Designing a nanobody against a hemerythrin-like protein

The target is a hemerythrin-like domain-containing protein from Holophagaceae, and the sequence used may be one domain of it. The site is a mostly helical surface, rich in acidic side chains with hydrophobic ones among them, together with a loop near the C-terminus.

Target sequence: MAARTWDRTLETGIEDLDAHHRILFDTLSRLRAAAGAGRTAEAQDVVYFLRDFCVQHFLEEQELMVRSAYPGDPAHRAAHAEAAREVDLLLDRLRSGAAALTPGILDGLDAWLVKHIREEDFRLAEFLVRAGAPEEKEPS

Starting nanobody: EVQLVESGGGLVQAGGSLRLSCAASGSVTRFNKMGWYRQAPGKQRVVVASIIAGVYTKYSNSVKGRFTISRDNAKNTVYLQMNSLKPEDTAVYYCWLKKFAGPRYWGQGTQVTVSS

Here is the predicted structure of the unmutated complex.
């Protein structure tokens, strides 16, 4: 499967959420490029960034779920916890030399992200729109 | 709560350079979106540049190639390097920080005046 870039079919309609999703896909693309070129130190730095960004992003989504009283919070939160654990395991394997970043591993990360957005994040976004929660607009 | 303090404004001749700084304190992370807006006399505030996650930068068309935004994550400080300044760059420059799905915080502004 070819590398996945962010596209408009993944838009949730929540600007801050969509911006973070774009960064996640850009990060995975950077990781694939570094791994494919054999730039191991760079690839490891990108996995560290991915891990740190995911943790913060998940916390921010979870705070939004609490503020909005989103009924799907427990299942969505559990999906985040599982993903965070998988990224930590990948980082440990890369640091120890026990694993390489294969196209199959990278395809799995891409597929998980697409699935998470379409199943969990779309539900959250739909709930927020139906609840009438205003979204702050950036002045131009 | 977030506080933003700008510095580095002043008077400069056309073609010159200035570097603006904006230090953020309070409940901030290196992944908060930060940036600069400017307001020329009698005009609305308009976007100049933004940076998110210390990596993803954007610029308005009027400043591309002349201005560079960067961030020092250890100091929670964002910079705007302004080169090849023009009189139309004269404005009050405001630093801002945006919380995810939350409020935007603004600095007090710093004056940049470019003489012809």
């Amino acid at each position: 499967m070819a590398a996945r870039t962010w596209d408009r079919t993944l838009e949730t309609g929540i600007e801050d959420l969509d911006a973070h999703h774009r960064i996640l896909f850009d990060t995975l693309s950077r990781l694939r490029a570094a791994a494919g070129a054999g730039r191991t130190a760079e690839a490891q730095d990108v996995v560290y960034f991915l891990r740190d960004f995911c943790v913060q992003h998940f916390l921010e989504e979870q705070e939004l779920m609490v503020r909005s009283a989103y009924p799907g919070d427990p299942a969505h939160r559990a999906a985040h916890a599982e993903a965070a654990r998988e990224v930590d395991l990948l980082l440990d394997r890369l640091r120890s030399g026990a694993a390489a970043l294969t196209p199959g591993i990278l395809d799995g990360l891409d597929a998980w992200l697409v699935k998470h957005i379409r199943e969990e994040d779309f539900r959250l976004a739909e709930f927020l729109v139906r609840a009438g929660a205003p979204e702050e607009k950036e002045p131009s | 709560e977030v506080q933003l303090v700008e510095s580095g404004g002043g008077l400069v001749q056309a073609g010159g350079s200035l570097r603006l700084s904006c230090a953020a304190s309070g409940s901030v992370t290196r992944f908060n979106k930060m940036g600069w807006y400017r307001q020329a006399p009698g005009k609305q505030r308009v976007v100049v540049a933004s940076i998110i996650a210390g990596v993803y930068t954007k610029y308005s068309n009027s400043v591309k190639g002349r201005f560079t935004i960067s961030r020092d994550n250890a100091k929670n400080t964002v910079y705007l390097q302004m080169n090849s300044l023009k009189p139309e760059d004269t404005a009050v420059y405001y630093c801002w920080l945006k919380k995810f799905a939350g409020p935007r915080y603004w600095g007090q502004g710093t004056q940049v005046t470019v003489s012809s």

Numbering runs sequentially along each chain, not by an antibody scheme. All structures and outcomes here are computed, and none has been confirmed by experiment. Each mutant is built on the best design so far, the incumbent, and compared with it. Replacements are always in the binder.

What do G54D and T57I do together in CDR2? The mutant comes out ahead in the prediction and becomes the incumbent, with both carried forward. Neither position holds a steady contact with the target before or after, so the contacts do not explain the gain.

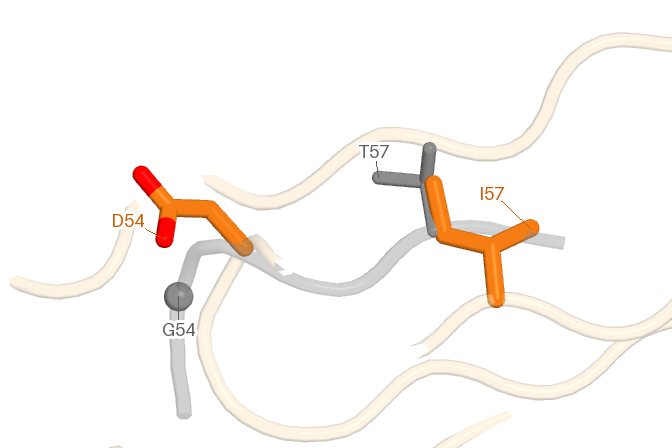
G54D and T57I, with no target residue near enough to draw; close-ups show old side chains in gray, new ones in orange and target residues in blue. Dashes in these pictures mark polar contacts in a single prediction; the discussion ignores those that don't recur across predictions.

How does R30S fare in CDR1? It falls far behind in the prediction. The binder's arginine lies against target F49 and forms a salt bridge with target D52, while the serine mutant yields no reliable pose. A short, neutral side chain probably cannot stand in for that reach and charge.

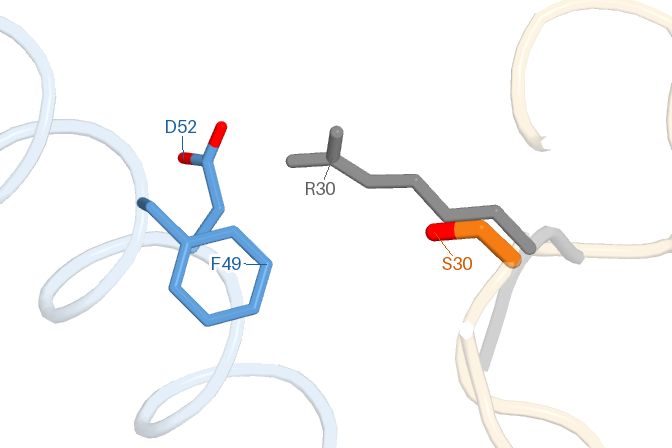
R30S beside target F49 and D52.

What about G102R in CDR3? The prediction puts it ahead, and it joins the incumbent. Glycine only grazes target R67, whereas arginine forms a salt bridge with target E63. That pairing plausibly outweighs the repulsion from R67 nearby. Along the binder's backbone, F100 gains a hydrogen bond to target E60 and A101 loses one to target D16.

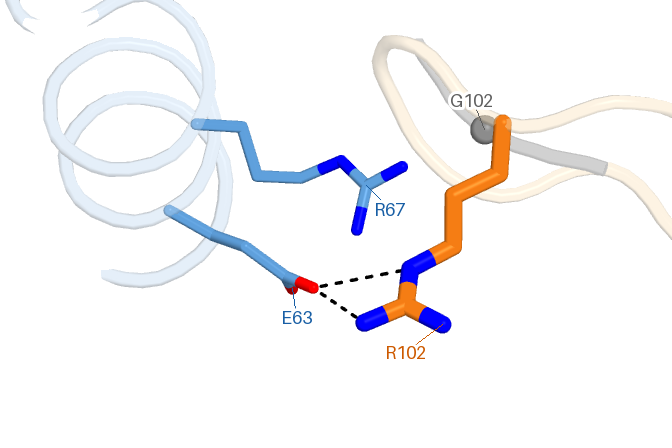
G102R with target E63 and R67.

Where does A53T, in CDR2, leave the design? It comes out behind in the prediction. Threonine rests against target F49, which alanine hardly reaches. However, binder Y56 leaves target A19 and R22 and hydrogen bonds to the target's D26 and R30 instead. The added bulk may push the loop out of a better arrangement.

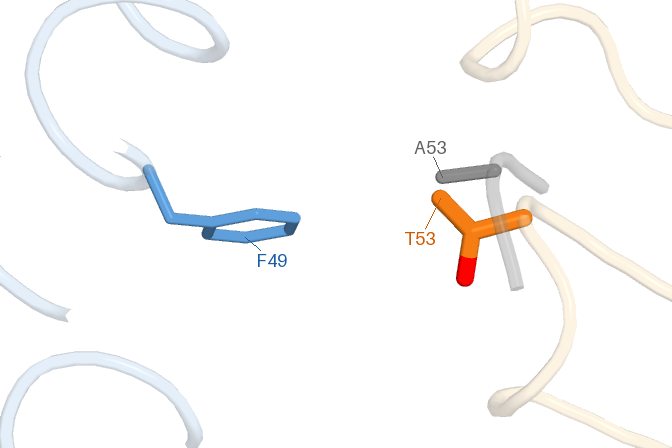
A53T next to target F49.

What happens with F100L and R104K in CDR3? This mutant moves ahead in the prediction, and both replacements are kept. Leucine retains phenylalanine's contacts with target D16, L17, E60 and E61, giving up H20 and H57 for L64. A smaller aliphatic group may sit well between the target's leucines. Lysine preserves arginine's salt bridge to target E136, and binder R102 now packs against target R67. The credit cannot be divided between the replacements.

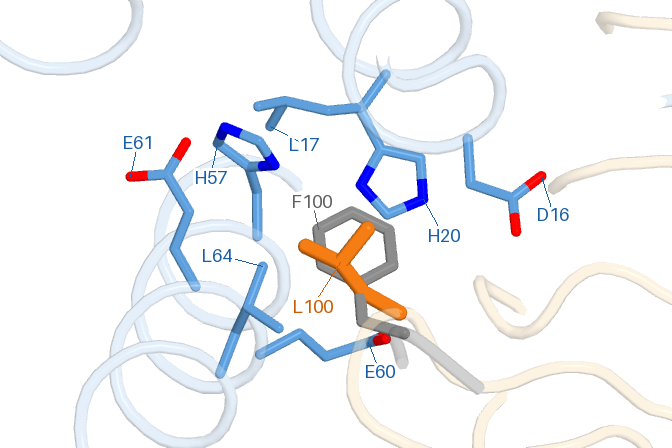
F100L among target D16, L17, H20, H57, E60, E61 and L64.

How do K33M in CDR1 and K58R in CDR2 compare? They land far behind in the prediction. Binder K33 forms salt bridges with target D16 and E138, while uncharged methionine merely brushes A19. Position 58 goes from a faint touch on target E15 to no lasting contact, and binder Y56 slips off target A19 and R22. The lost charge is a likely contributor, though it is not tested alone.

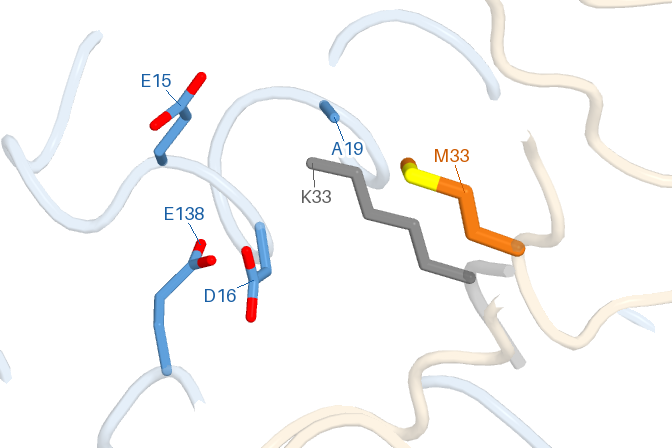
K33M with target E15, D16, A19 and E138.

What follows from A101R and K104Y in CDR3? The prediction places the pair far behind. Arginine gives up alanine's contact with target E63 and reaches I14, E135 and the backbone of A133 and P134. Tyrosine lies against target E136, E138 and P139 but cannot keep lysine's salt bridge. Binder K33 also loses target D16, and binder Y56 loses target A19 and R22. The new contacts apparently fail to repay those losses.

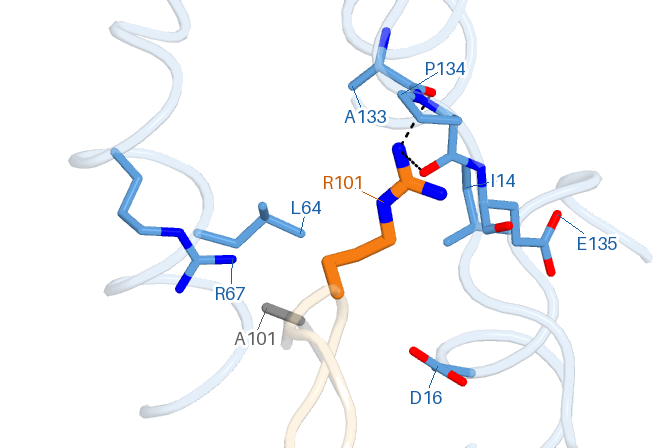
A101R with target I14, D16, L64, R67 and A133 to E135, the old binder laid onto the new pose.

And A53L in CDR2 with A101N in CDR3? This mutant finishes far behind in the prediction. Leucine packs against target F49 and, as with threonine, binder Y56 comes away from target A19 and R22. Asparagine keeps target L64 and the backbone hydrogen bond to R67, but drops E63. Crowding at position 53 would fit both mutants made there, although A101N may share the blame.

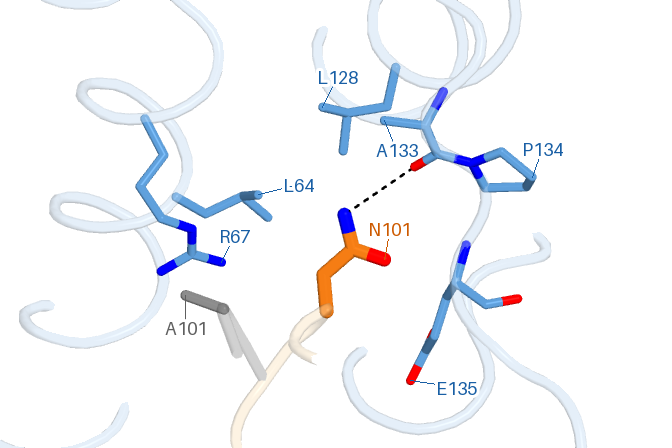
A101N near target L64, R67, L128 and A133 to E135, the old binder laid onto the new pose.

What is the effect of F31M and K33Q in CDR1? In the prediction they trail by a wide margin. Phenylalanine covers target F49, D52, F53 and Q56; methionine keeps F53 and Q56 but shifts toward H20 and H57. Glutamine makes no stable contact in place of lysine's salt bridges. Losing either the aromatic ring or the positive charge could account for the result.

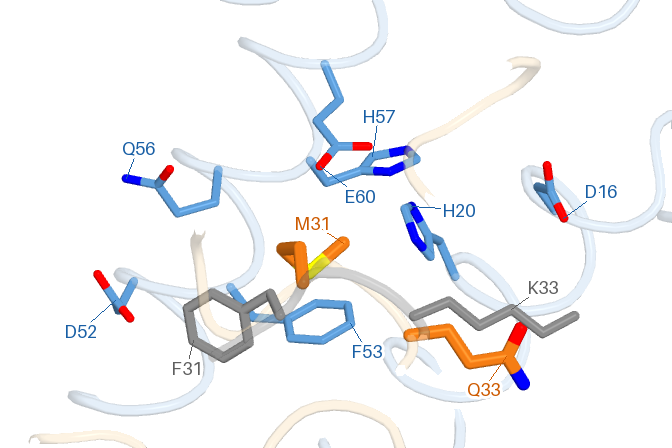
F31M and K33Q with target D16, H20, D52, F53, Q56, H57 and E60.

Suppose R30S is combined with R102K? The mutant comes out behind in the prediction. Serine gives up the salt bridge to target D52. Lysine, though still positive, scarcely reaches target E63, so charge alone may not suffice at position 102. The contacts do not explain why this setback is milder than the earlier one with R30S alone.

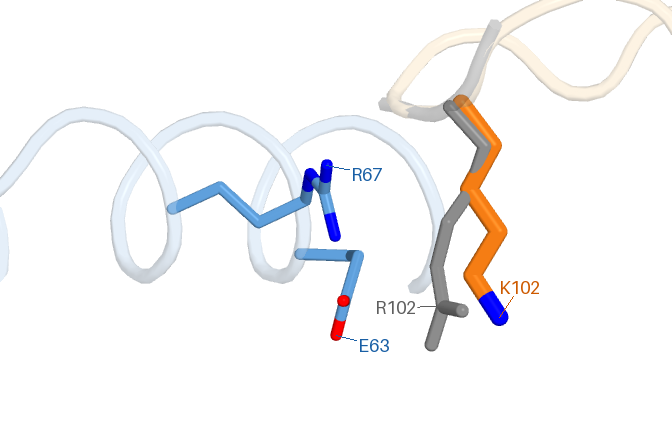
R102K beside target E63 and R67.

What if L100F and R102G restore the starting residues there? The prediction leaves this mutant behind the incumbent. Phenylalanine trades target L64 for H20 and H57 and lacks the backbone hydrogen bond to E60, while glycine forfeits the salt bridge to target E63. Binder N32 also loses target E60, and binder K33 loses target D16. This agrees with the earlier gains without separating their contributions.

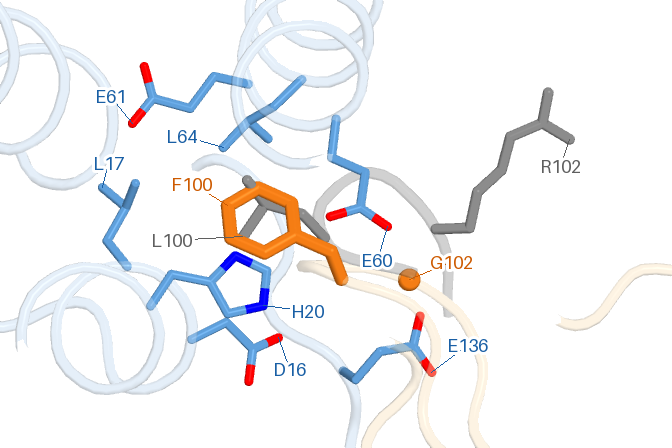
L100F and R102G with target D16, L17, H20, E60, E61, L64 and E136.

How do T29K in CDR1 and L100Q in CDR3 turn out? They drop far behind in the prediction. The incumbent's threonine rests on target Q56 and its leucine on a patch including target L17 and L64, but the mutant cannot be placed with confidence. A polar amide may suit that patch poorly, though T29K could also be responsible.

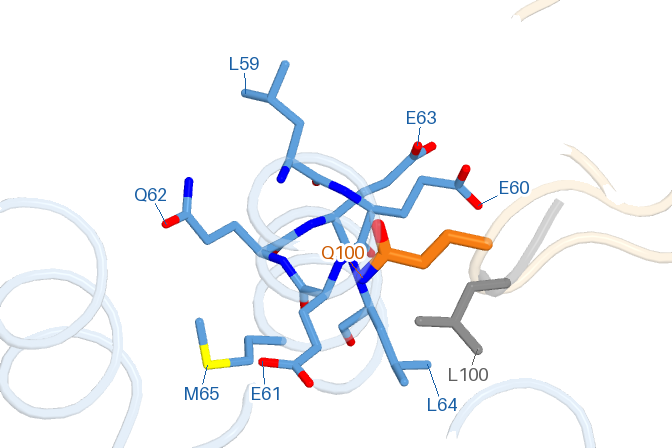
L100Q near target L59 to M65, the mutant laid onto the incumbent's pose.

What comes of N32L in CDR1 with L100I in CDR3? The pair ends up far behind in the prediction. Leucine at 32 touches target Q56 and E60 but cannot make asparagine's side-chain hydrogen bond to E60. Isoleucine, branched closer to the backbone, gains target H20 while losing E61 and L64. Binder K33 parts from target D16, and binder Y56 from target A19 and R22. Either lost polarity or altered shape might be the cause.

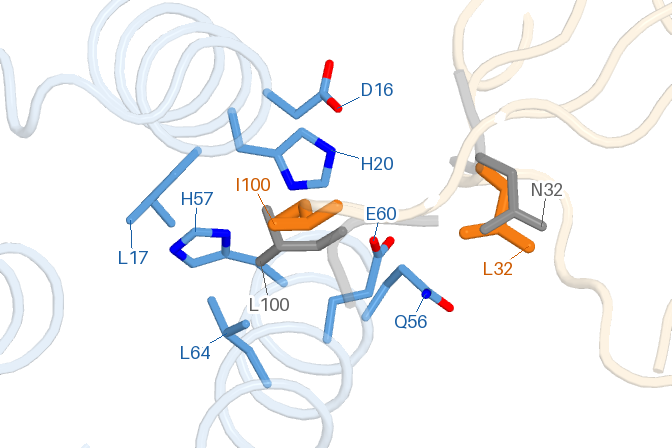
L100I and N32L with target D16, L17, H20, Q56, H57, E60 and L64.

Where does K33P in CDR1 with L100F stand? It comes out behind in the prediction, and the pose shifts. Proline has none of lysine's salt bridges. Phenylalanine keeps target L64 this time and adds H20, but loses E61 and the backbone hydrogen bond to E60. Binder Y56 moves toward the target's D26, T27 and R30. The milder setback warns against blaming the large drops with K33M and K33Q wholly on the missing lysine.

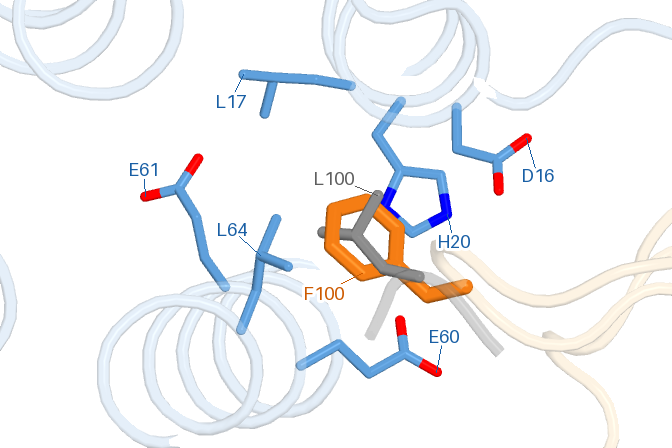
L100F among target D16, L17, H20, E60, E61 and L64.

What do I52F in CDR2 and R102D in CDR3 bring? The prediction sets them far behind. Phenylalanine extends isoleucine's contact with target I23 to A19, H20 and F53. Aspartate pairs with target R67 but puts a negative charge beside E63, and binder K33 loses its bridge to target D16. Charge reversal on this acidic surface is a plausible cost, as is the bulkier ring.

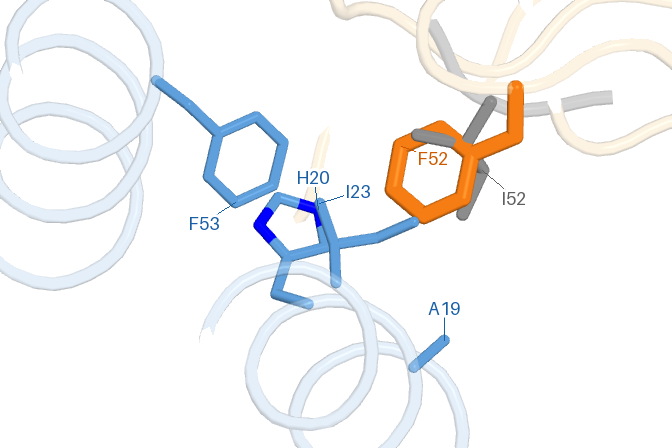
I52F with target A19, H20, I23 and F53.

The best design overall carries G54D, T57I, F100L, G102R and R104K. It comes out far ahead of the start in the prediction, with a moderately confident interface.

Final nanobody: EVQLVESGGGLVQAGGSLRLSCAASGSVTRFNKMGWYRQAPGKQRVVVASIIADVYIKYSNSVKGRFTISRDNAKNTVYLQMNSLKPEDTAVYYCWLKKLARPKYWGQGTQVTVSS

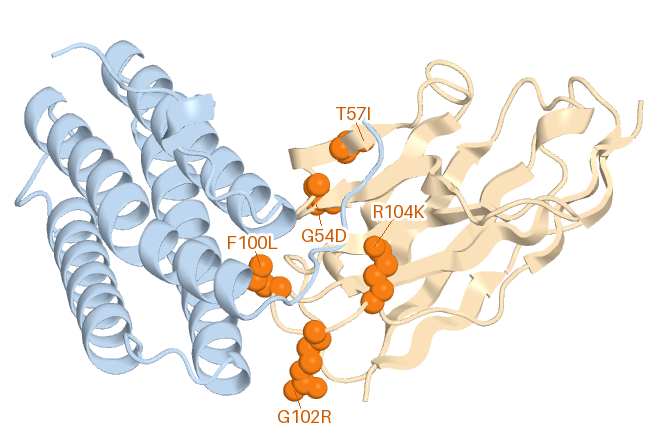
The final complex, target in pale blue and binder in pale orange, with side chains that differ from the start as orange spheres.

So what does this target want from a binder? The predictions favor positive side chains that reach its acids. The clearest cases, each tested singly, are binder R30 against target D52 and binder R102 against target E63. The modelled interface also pairs binder K33 with target D16 and E138, binder K98 with target D16, and binder K104 with target E136.

Between these charges, the predictions favor nonpolar side chains of fitting size: the binder's aromatic F31 on target F49 and F53, its I52 on target I23, and its L100 between target L17 and L64. The preferred design also keeps binder N32 hydrogen bonded to target E60, binder Y56 on target A19, R22 and I23, and alanine at binder positions 53 and 101. D54 and I57 stay without a contact to explain them.

The predictions disfavor removing or reversing the positive charges, enlarging either alanine, and making position 100 polar, though much of that evidence comes from paired replacements. On this surface, extra contacts are a poor guide when they come at the cost of a salt bridge or displace binder Y56.